Q: The target is a DUF3572 domain-containing protein from Hyphomicrobiales.

Target sequence: MQSDRAESIGISALLFLAGDPQRLGRFLTLTGVGPQELRAEARSPHMLAAVLEHLLHDESLLLVFCASDGLPPEDIAPAQRLLAEMAGEIGDPEISA

Starting minibinder: HKKKLSEKVKEKIRKLFEFIEMLYLGEPSEEDLEEMEEFIESLDEEEEEDEDEEEEKLLRKAKKAAKKYFMKLIDKYEKKKKKKQ

Predicted structure:
């Protein structure tokens, strides 16, 4: 999975949620993301990974998104993993000796 | 072809989420509604780029969302206006 494709999928998913105010509102409520945080971080890998994780836990919504975008549902989990990895890229994992 | 989203698309997405924030946290003014209308029109006047269908798809999604939030902001503004009367 290419990082640019994962980013594109994440942004499409965010815009898909935004296209229905009730769906976006539910995402914000369930994740605890505020509207200010959403505006500030809408394109960050962290935010995009959270959006895709939300869809992966709601299969019916995931399938609607994939159908609307013409995406294979099997591409969503790899995209989420790559975005989450990009968001955690800053430091080493702590490892006890 | 270019792999990253253009600055044009990034700016449109940022602007959309500014309007969404306003719905949740702000009180829209006439000026805000005019600005959003102009924003929506800017999405209709999008330059034809025959190179990147993915960006065009994202802009179409942004336009659909913008129209829905515009309707909600209008409603919020009209309720505010009635309270003043």
């Amino acid at each position: 999975m290419q990082s640019d494709r994962a980013e594109s999928i994440g942004i499409s998913a965010l815009l898909f949620l935004a296209g229905d105010p009730q769906r976006l509102g539910r995402f914000l409520t369930l994740t605890g993301v505020g509207p200010q945080e959403l505006r500030a971080e809408a394109r960050s890998p962290h935010m995009l990974a959270a959006v895709l994780e939300h869809l992966l836990h709601d299969e019916s919504l995931l399938l609607v998104f994939c159908a609307s975008d013409g995406l294979p549902p099997e591409d969503i989990a790899p995209a989420q993993r790559l975005l989450a990895e990009m968001a955690g890229e800053i430091g080493d994992p702590e490892i006890s000796a | 072809h270019k792999k990253k989203l253009s600055e044009k698309v990034k700016e449109k997405i940022r602007k959309l989420f500014e309007f969404i924030e306003m719905l949740y946290l702000g009180e829209p003014s006439e000026e805000d509604l005019e600005e959003m209308e102009e924003f929506i029109e800017s999405l209709d006047e999008e330059e034809e780029e025959d190179e990147d269908e993915e960006e065009e798809k994202l802009l179409r999604k942004a336009k659909k969302a913008a129209k829905k939030y515009f309707m909600k902001l209008i409603d919020k503004y009209e309720k505010k206006k009635k309270k003043k009367q």

All structures and outcomes here are computed, and no binding has been measured.

The first trial is L5S+F17Y. The binder's Leu5 touches target Ile11, while its Phe17 sits against target Leu14, Ala18, Leu38, Arg39 and Ala42. What happens?

A: Predicted binding is far weaker, and the binder cannot be placed reliably. A hydroxyl may suit that largely nonpolar pocket poorly, though losing the leucine could also matter.

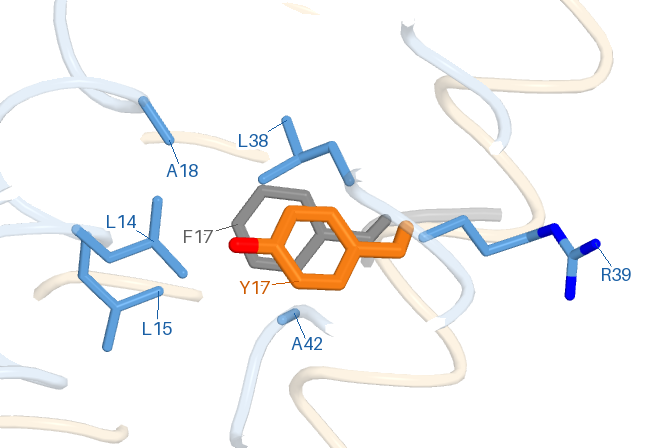
F17Y overlaid on the earlier pose near target Leu14, Leu38 and Ala42, with the old side chain gray, the new orange and target residues blue. Throughout, dashed lines are the polar contacts of just the one model drawn; the text goes by what most predictions agree on, which may be fewer bonds.

Q: What about E21R+A65G? Glu21 touches target Pro35 and Gln36 and forms a salt bridge with Arg39; Ala65 meets target Ala18.

A: The pair is far inferior by the score, with no dependable pose. Arginine might repel target Arg39, and glycine might loosen the binder's third helix.

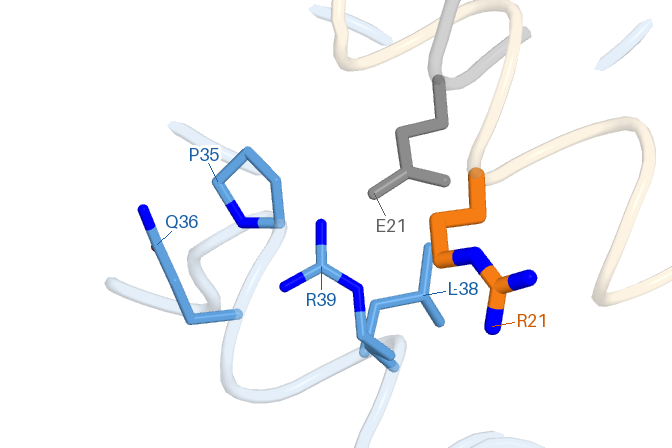
E21R beside target Pro35, Gln36 and Arg39.

Q: In K61L, the lysine lies against target Ser12 and Leu15 and pairs with Asp69. How does leucine fare?

A: It is predicted to boost binding and enters the working design. Leu61 keeps the Ser12 and Leu15 contacts, and binder Lys57 now touches Asp69. Nonpolar packing on Leu15 may outweigh the lost salt bridge.

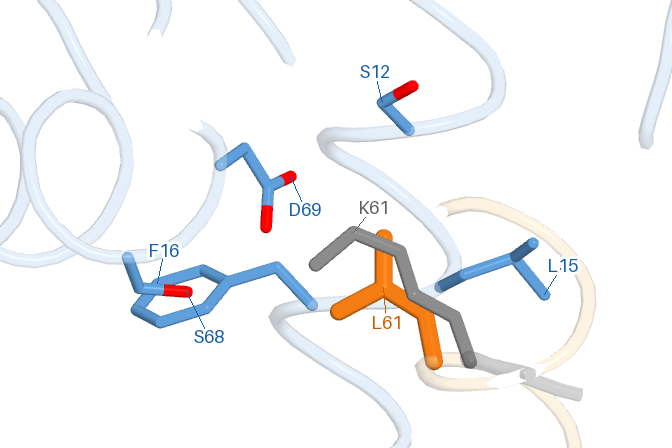
K61L with target Ser12, Leu15 and Asp69.

Q: Next is K10R+F17Y+I20M. Lys10 touches the like-charged target Arg43, Phe17 occupies its pocket, and Ile20 meets target Leu24.

A: These are predicted to be very harmful, leaving the pose uncertain. Both variants with Tyr17 fare this way, which casts suspicion on it, but neither isolates it.

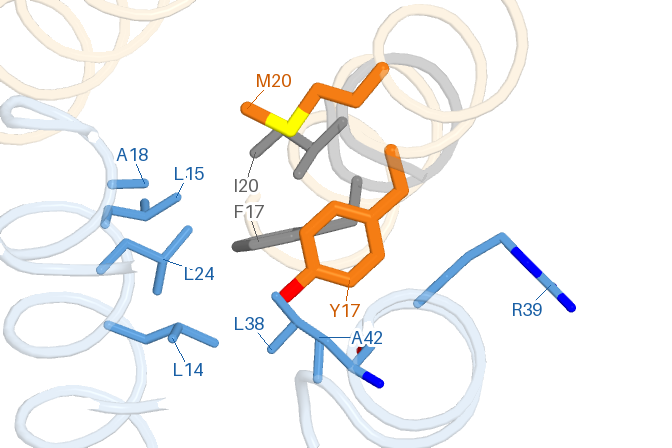
F17Y+I20M overlaid on the earlier pose near target Leu14, Leu24 and Leu38.

Q: And K3Y+E11D+R14F? None of the three old residues has a lasting target contact.

A: Predicted binding is stronger, and all three are kept. Tyr3 rests on target Asp4 and Arg5, Asp11 pairs with target Arg43, and Phe14 covers target Ile11, Ala42 and Arg43. Trading a positive charge near Arg43 for a ring plausibly helps, though credit cannot be divided.

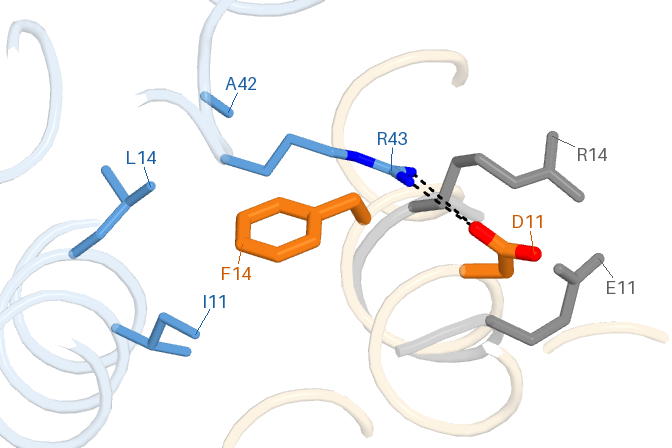
R14F+E11D near target Ile11, Ala42 and Arg43.

Q: How does E18Q+A62Y do? Glu18 lies against target Arg39, and Ala62 against target Leu15.

A: By the score, it is far inferior. Both contacts persist, but binder Phe17 loses Leu15. Tyrosine may crowd the interface, and glutamine removes a charge complementary to Arg39.

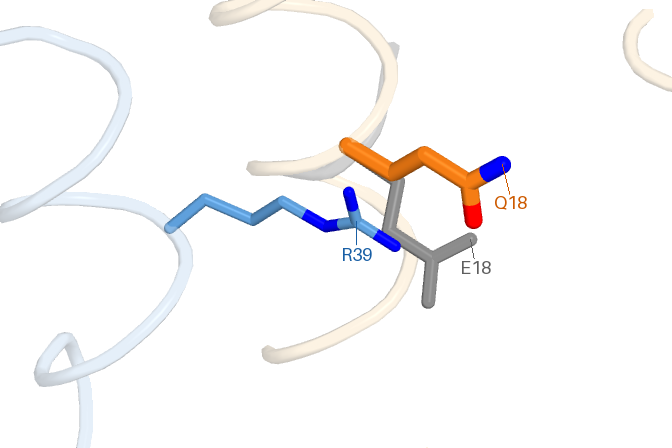
E18Q beside target Arg39.

Q: E21A shortens the glutamate that touches target Pro35, Gln36 and Arg39. What follows?

A: It is predicted to diminish binding. Ala21 only grazes target Leu38, and binder Phe17 loses Leu15 and Arg39. Glutamate's reach, charge or both seem useful here.

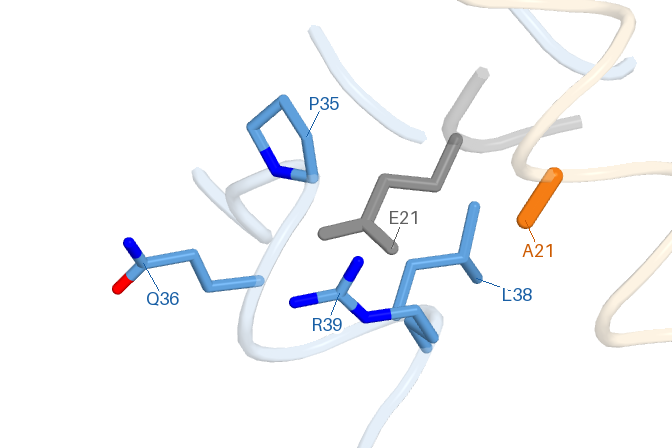
E21A with target Pro35, Gln36, Leu38 and Arg39.

Q: Consider E18D+L23Y. Glu18 rests on target Arg39, while Leu23 has no steady partner on the target.

A: This pair is superior by the score and joins the working design. Asp18 forms a salt bridge with Arg39, while Tyr23 stays off the target. The shorter acid may place its charge better, although an indirect effect of Tyr23 remains possible.

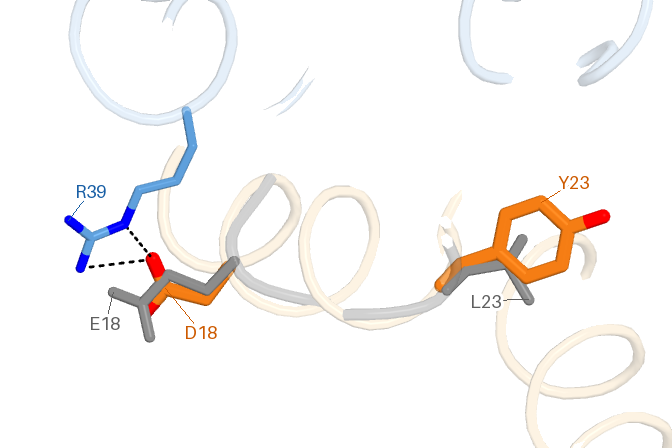
E18D+L23Y with target Arg39.

Q: What does F14M do to the ring covering target Ile11, Ala42 and Arg43?

A: The substitution is predicted to be harmful. Met14 retains Ala42 and Arg43 but loses Ile11, suggesting that the broad ring spans this patch better than a flexible chain.

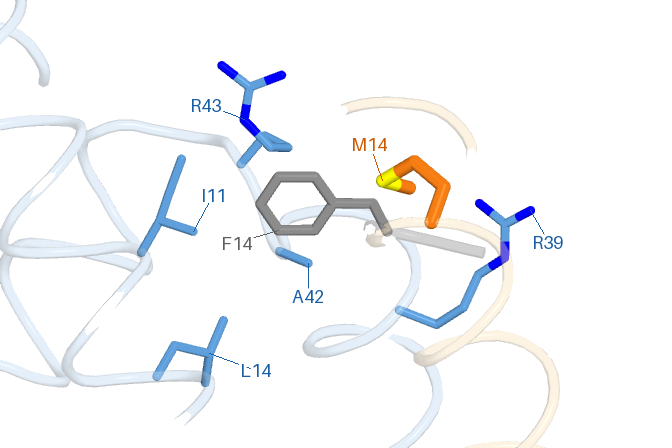
F14M near target Ile11, Ala42 and Arg43.

Q: In K4N+Y24K, Lys4 touches target Asp4, and Tyr24 lies on target Leu28 and Pro35. What is the result?

A: Predicted binding is much weaker. Asn4 hardly reaches Asp4, Lys24 keeps only Pro35, and binder Lys57 loses its bonds to target Ser12 and Asp69. Losing aromatic cover on Leu28 or a positive charge near Asp4 could each contribute.

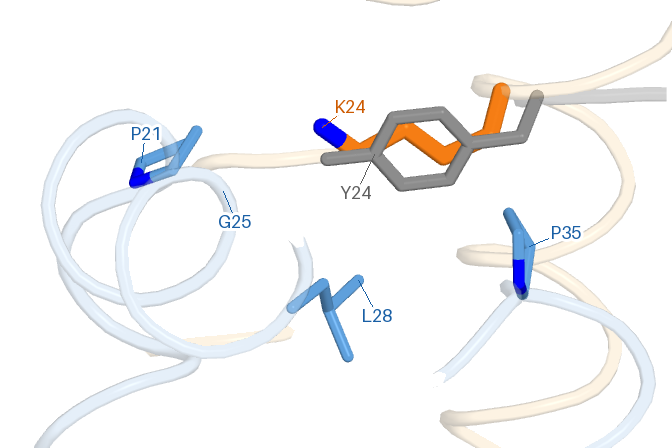
Y24K near target Leu28 and Pro35.

Q: What of D11W+L61F? Asp11 pairs with target Arg43, and Leu61 contacts target Ser12 and Leu15.

A: The variant is inferior by the score. Trp11 finds no stable partner, Phe61 keeps only Leu15, and binder Lys57 loses its hydrogen bond to Ser12. The missing salt bridge or an ill-fitting ring may be responsible.

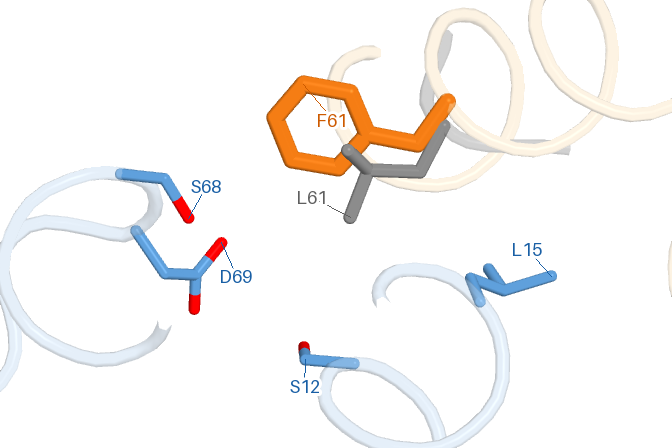
L61F with target Ser12, Leu15 and Asp69.

Q: Now take H1N+K72L. His1 makes no lasting target contact, and Lys72 touches target Pro21.

A: Together they are predicted to be helpful and are carried forward. Asn1 hydrogen-bonds to target Asp4, while Leu72 stays on Pro21, whose nonpolar ring may prefer leucine. Either could account for the gain.

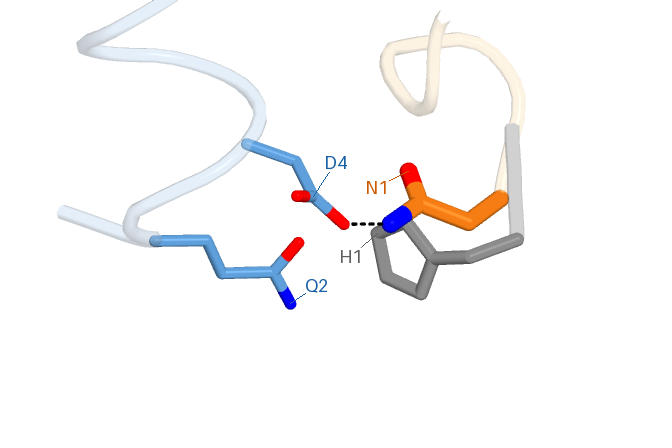
H1N near target Gln2 and Asp4.

Q: S29T changes a loop serine with no steady target contact. Does it matter?

A: It is predicted to be harmless, with about the same result, so the working design keeps serine. Thr29 also stays clear of the target, which probably explains this.

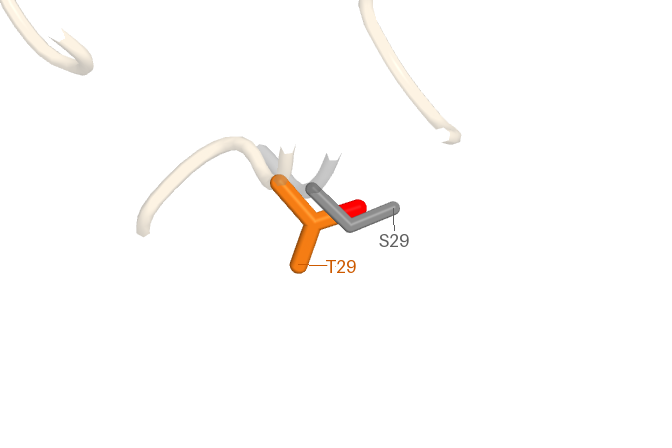
S29T, with no target residue close enough to draw.

Q: How about F17M+Y24I+K68Y? Phe17 contacts target Leu14, Leu15, Leu38, Arg39 and Ala42; Tyr24 covers target Leu28 and Pro35; Lys68 meets target Pro21.

A: The combination is predicted to diminish binding. Met17 loses Leu15 and Ile24 loses Leu28, while Tyr68 keeps Pro21. The two original rings probably fill their sites more completely.

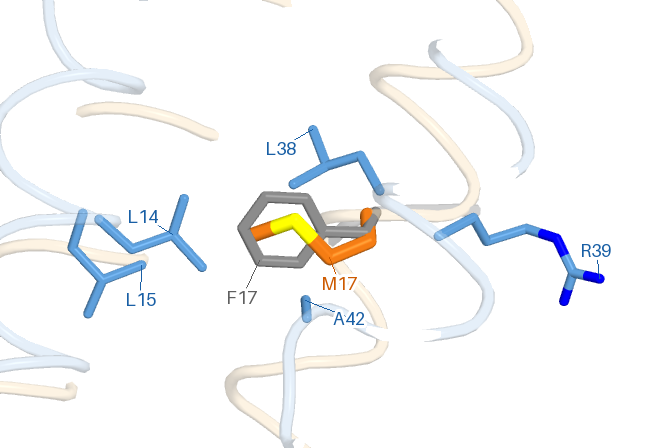
F17M among target Leu14, Leu15, Leu38, Arg39 and Ala42.

Q: In K10E+L72V, Lys10 pairs with target Glu7 but lies near target Arg43, and Leu72 rests on target Pro21. How does that turn out?

A: Predicted binding is weaker. Glu10 pairs with Arg43, but the bridge to target Glu7 disappears, as do those from the binder's own Glu7 to Arg43 and its Asn1 hydrogen bond. The charge reversal may merely reshuffle partners, and Val72, which loses Pro21, seems too short.

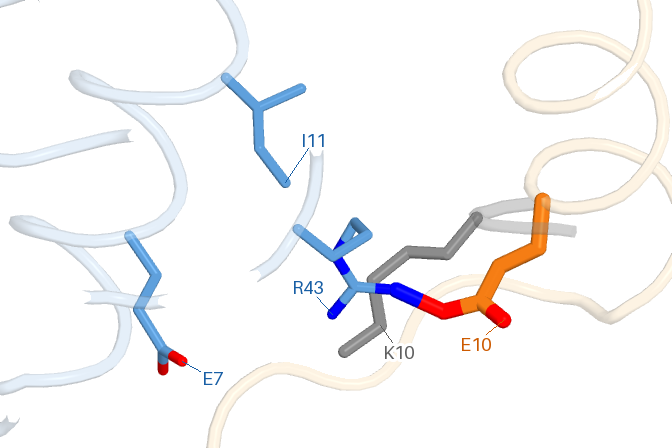
K10E near target Glu7, Ile11 and Arg43.

Q: And E21D+L25F? Glu21 touches target Gln36 and Arg39, while Leu25 touches target Pro35 and Gln36.

A: The score rates this pair inferior. Both positions keep their partners, and Asp21 even adds a salt bridge with Arg39, so the contacts do not explain the decline.

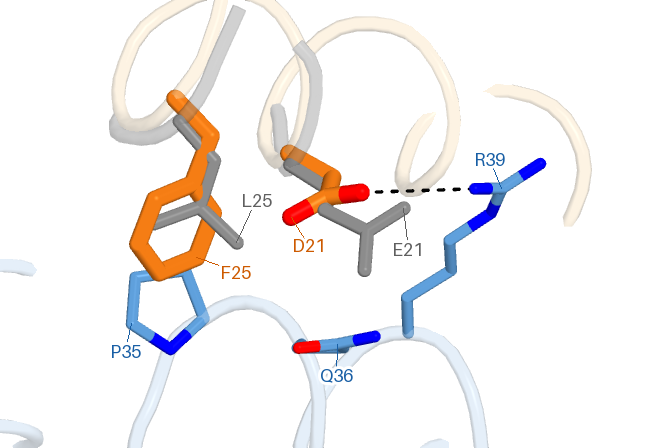
E21D+L25F beside target Pro35, Gln36 and Arg39.

Q: Which design is best overall?

A: The working design carrying H1N+K3Y+E11D+R14F+E18D+L23Y+K61L+K72L. It is far superior to the start by the score, and its interface is predicted with confidence.

Final sequence: NKYKLSEKVKDKIFKLFDFIEMYYLGEPSEEDLEEMEEFIESLDEEEEEDEDEEEEKLLRLAKKAAKKYFMLLIDKYEKKKKKKQ

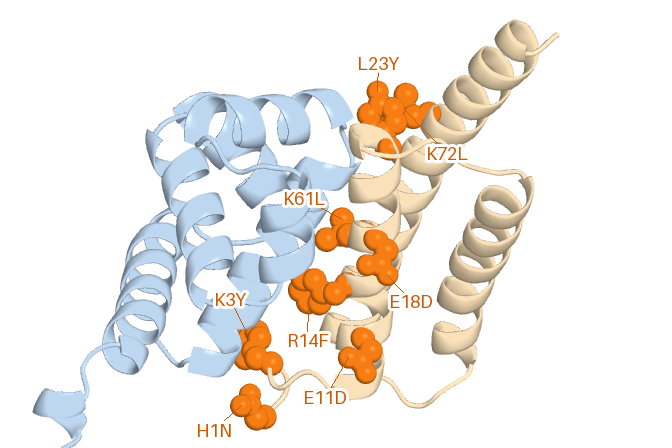
The final complex, with the target pale blue, the binder pale orange and side chains that differ from the start as orange spheres.

Q: What does this target want from a binder?

A: The predictions favor a nonpolar center contributed by two helices. On the binder's first helix, that means Phe14 over target Ile11 and Ala42, Phe17 against target Leu14, Leu15 and Leu38, and Tyr24 on target Leu28 and Pro35. On the third, they favor Leu61 on target Leu15 and Leu72 on target Pro21, with Leu58 and Tyr69 adding contacts and alanines kept at 62 and 65.

Around this center, they favor complementary polar groups: binder Asp11 facing Arg43, Asp18 and Glu21 near Arg39, Lys10 facing the target's Glu7, Lys57 facing Asp69, and Asn1 and Lys4 near Asp4.

The predictions disfavor methionine at 14 and alanine at 21, each tested alone. Less certainly, because other substitutions came with them, they disfavor tyrosine at 17 or 62, losing the ring at 17 or 24, arginine at 21, phenylalanine at 61 and valine at 72.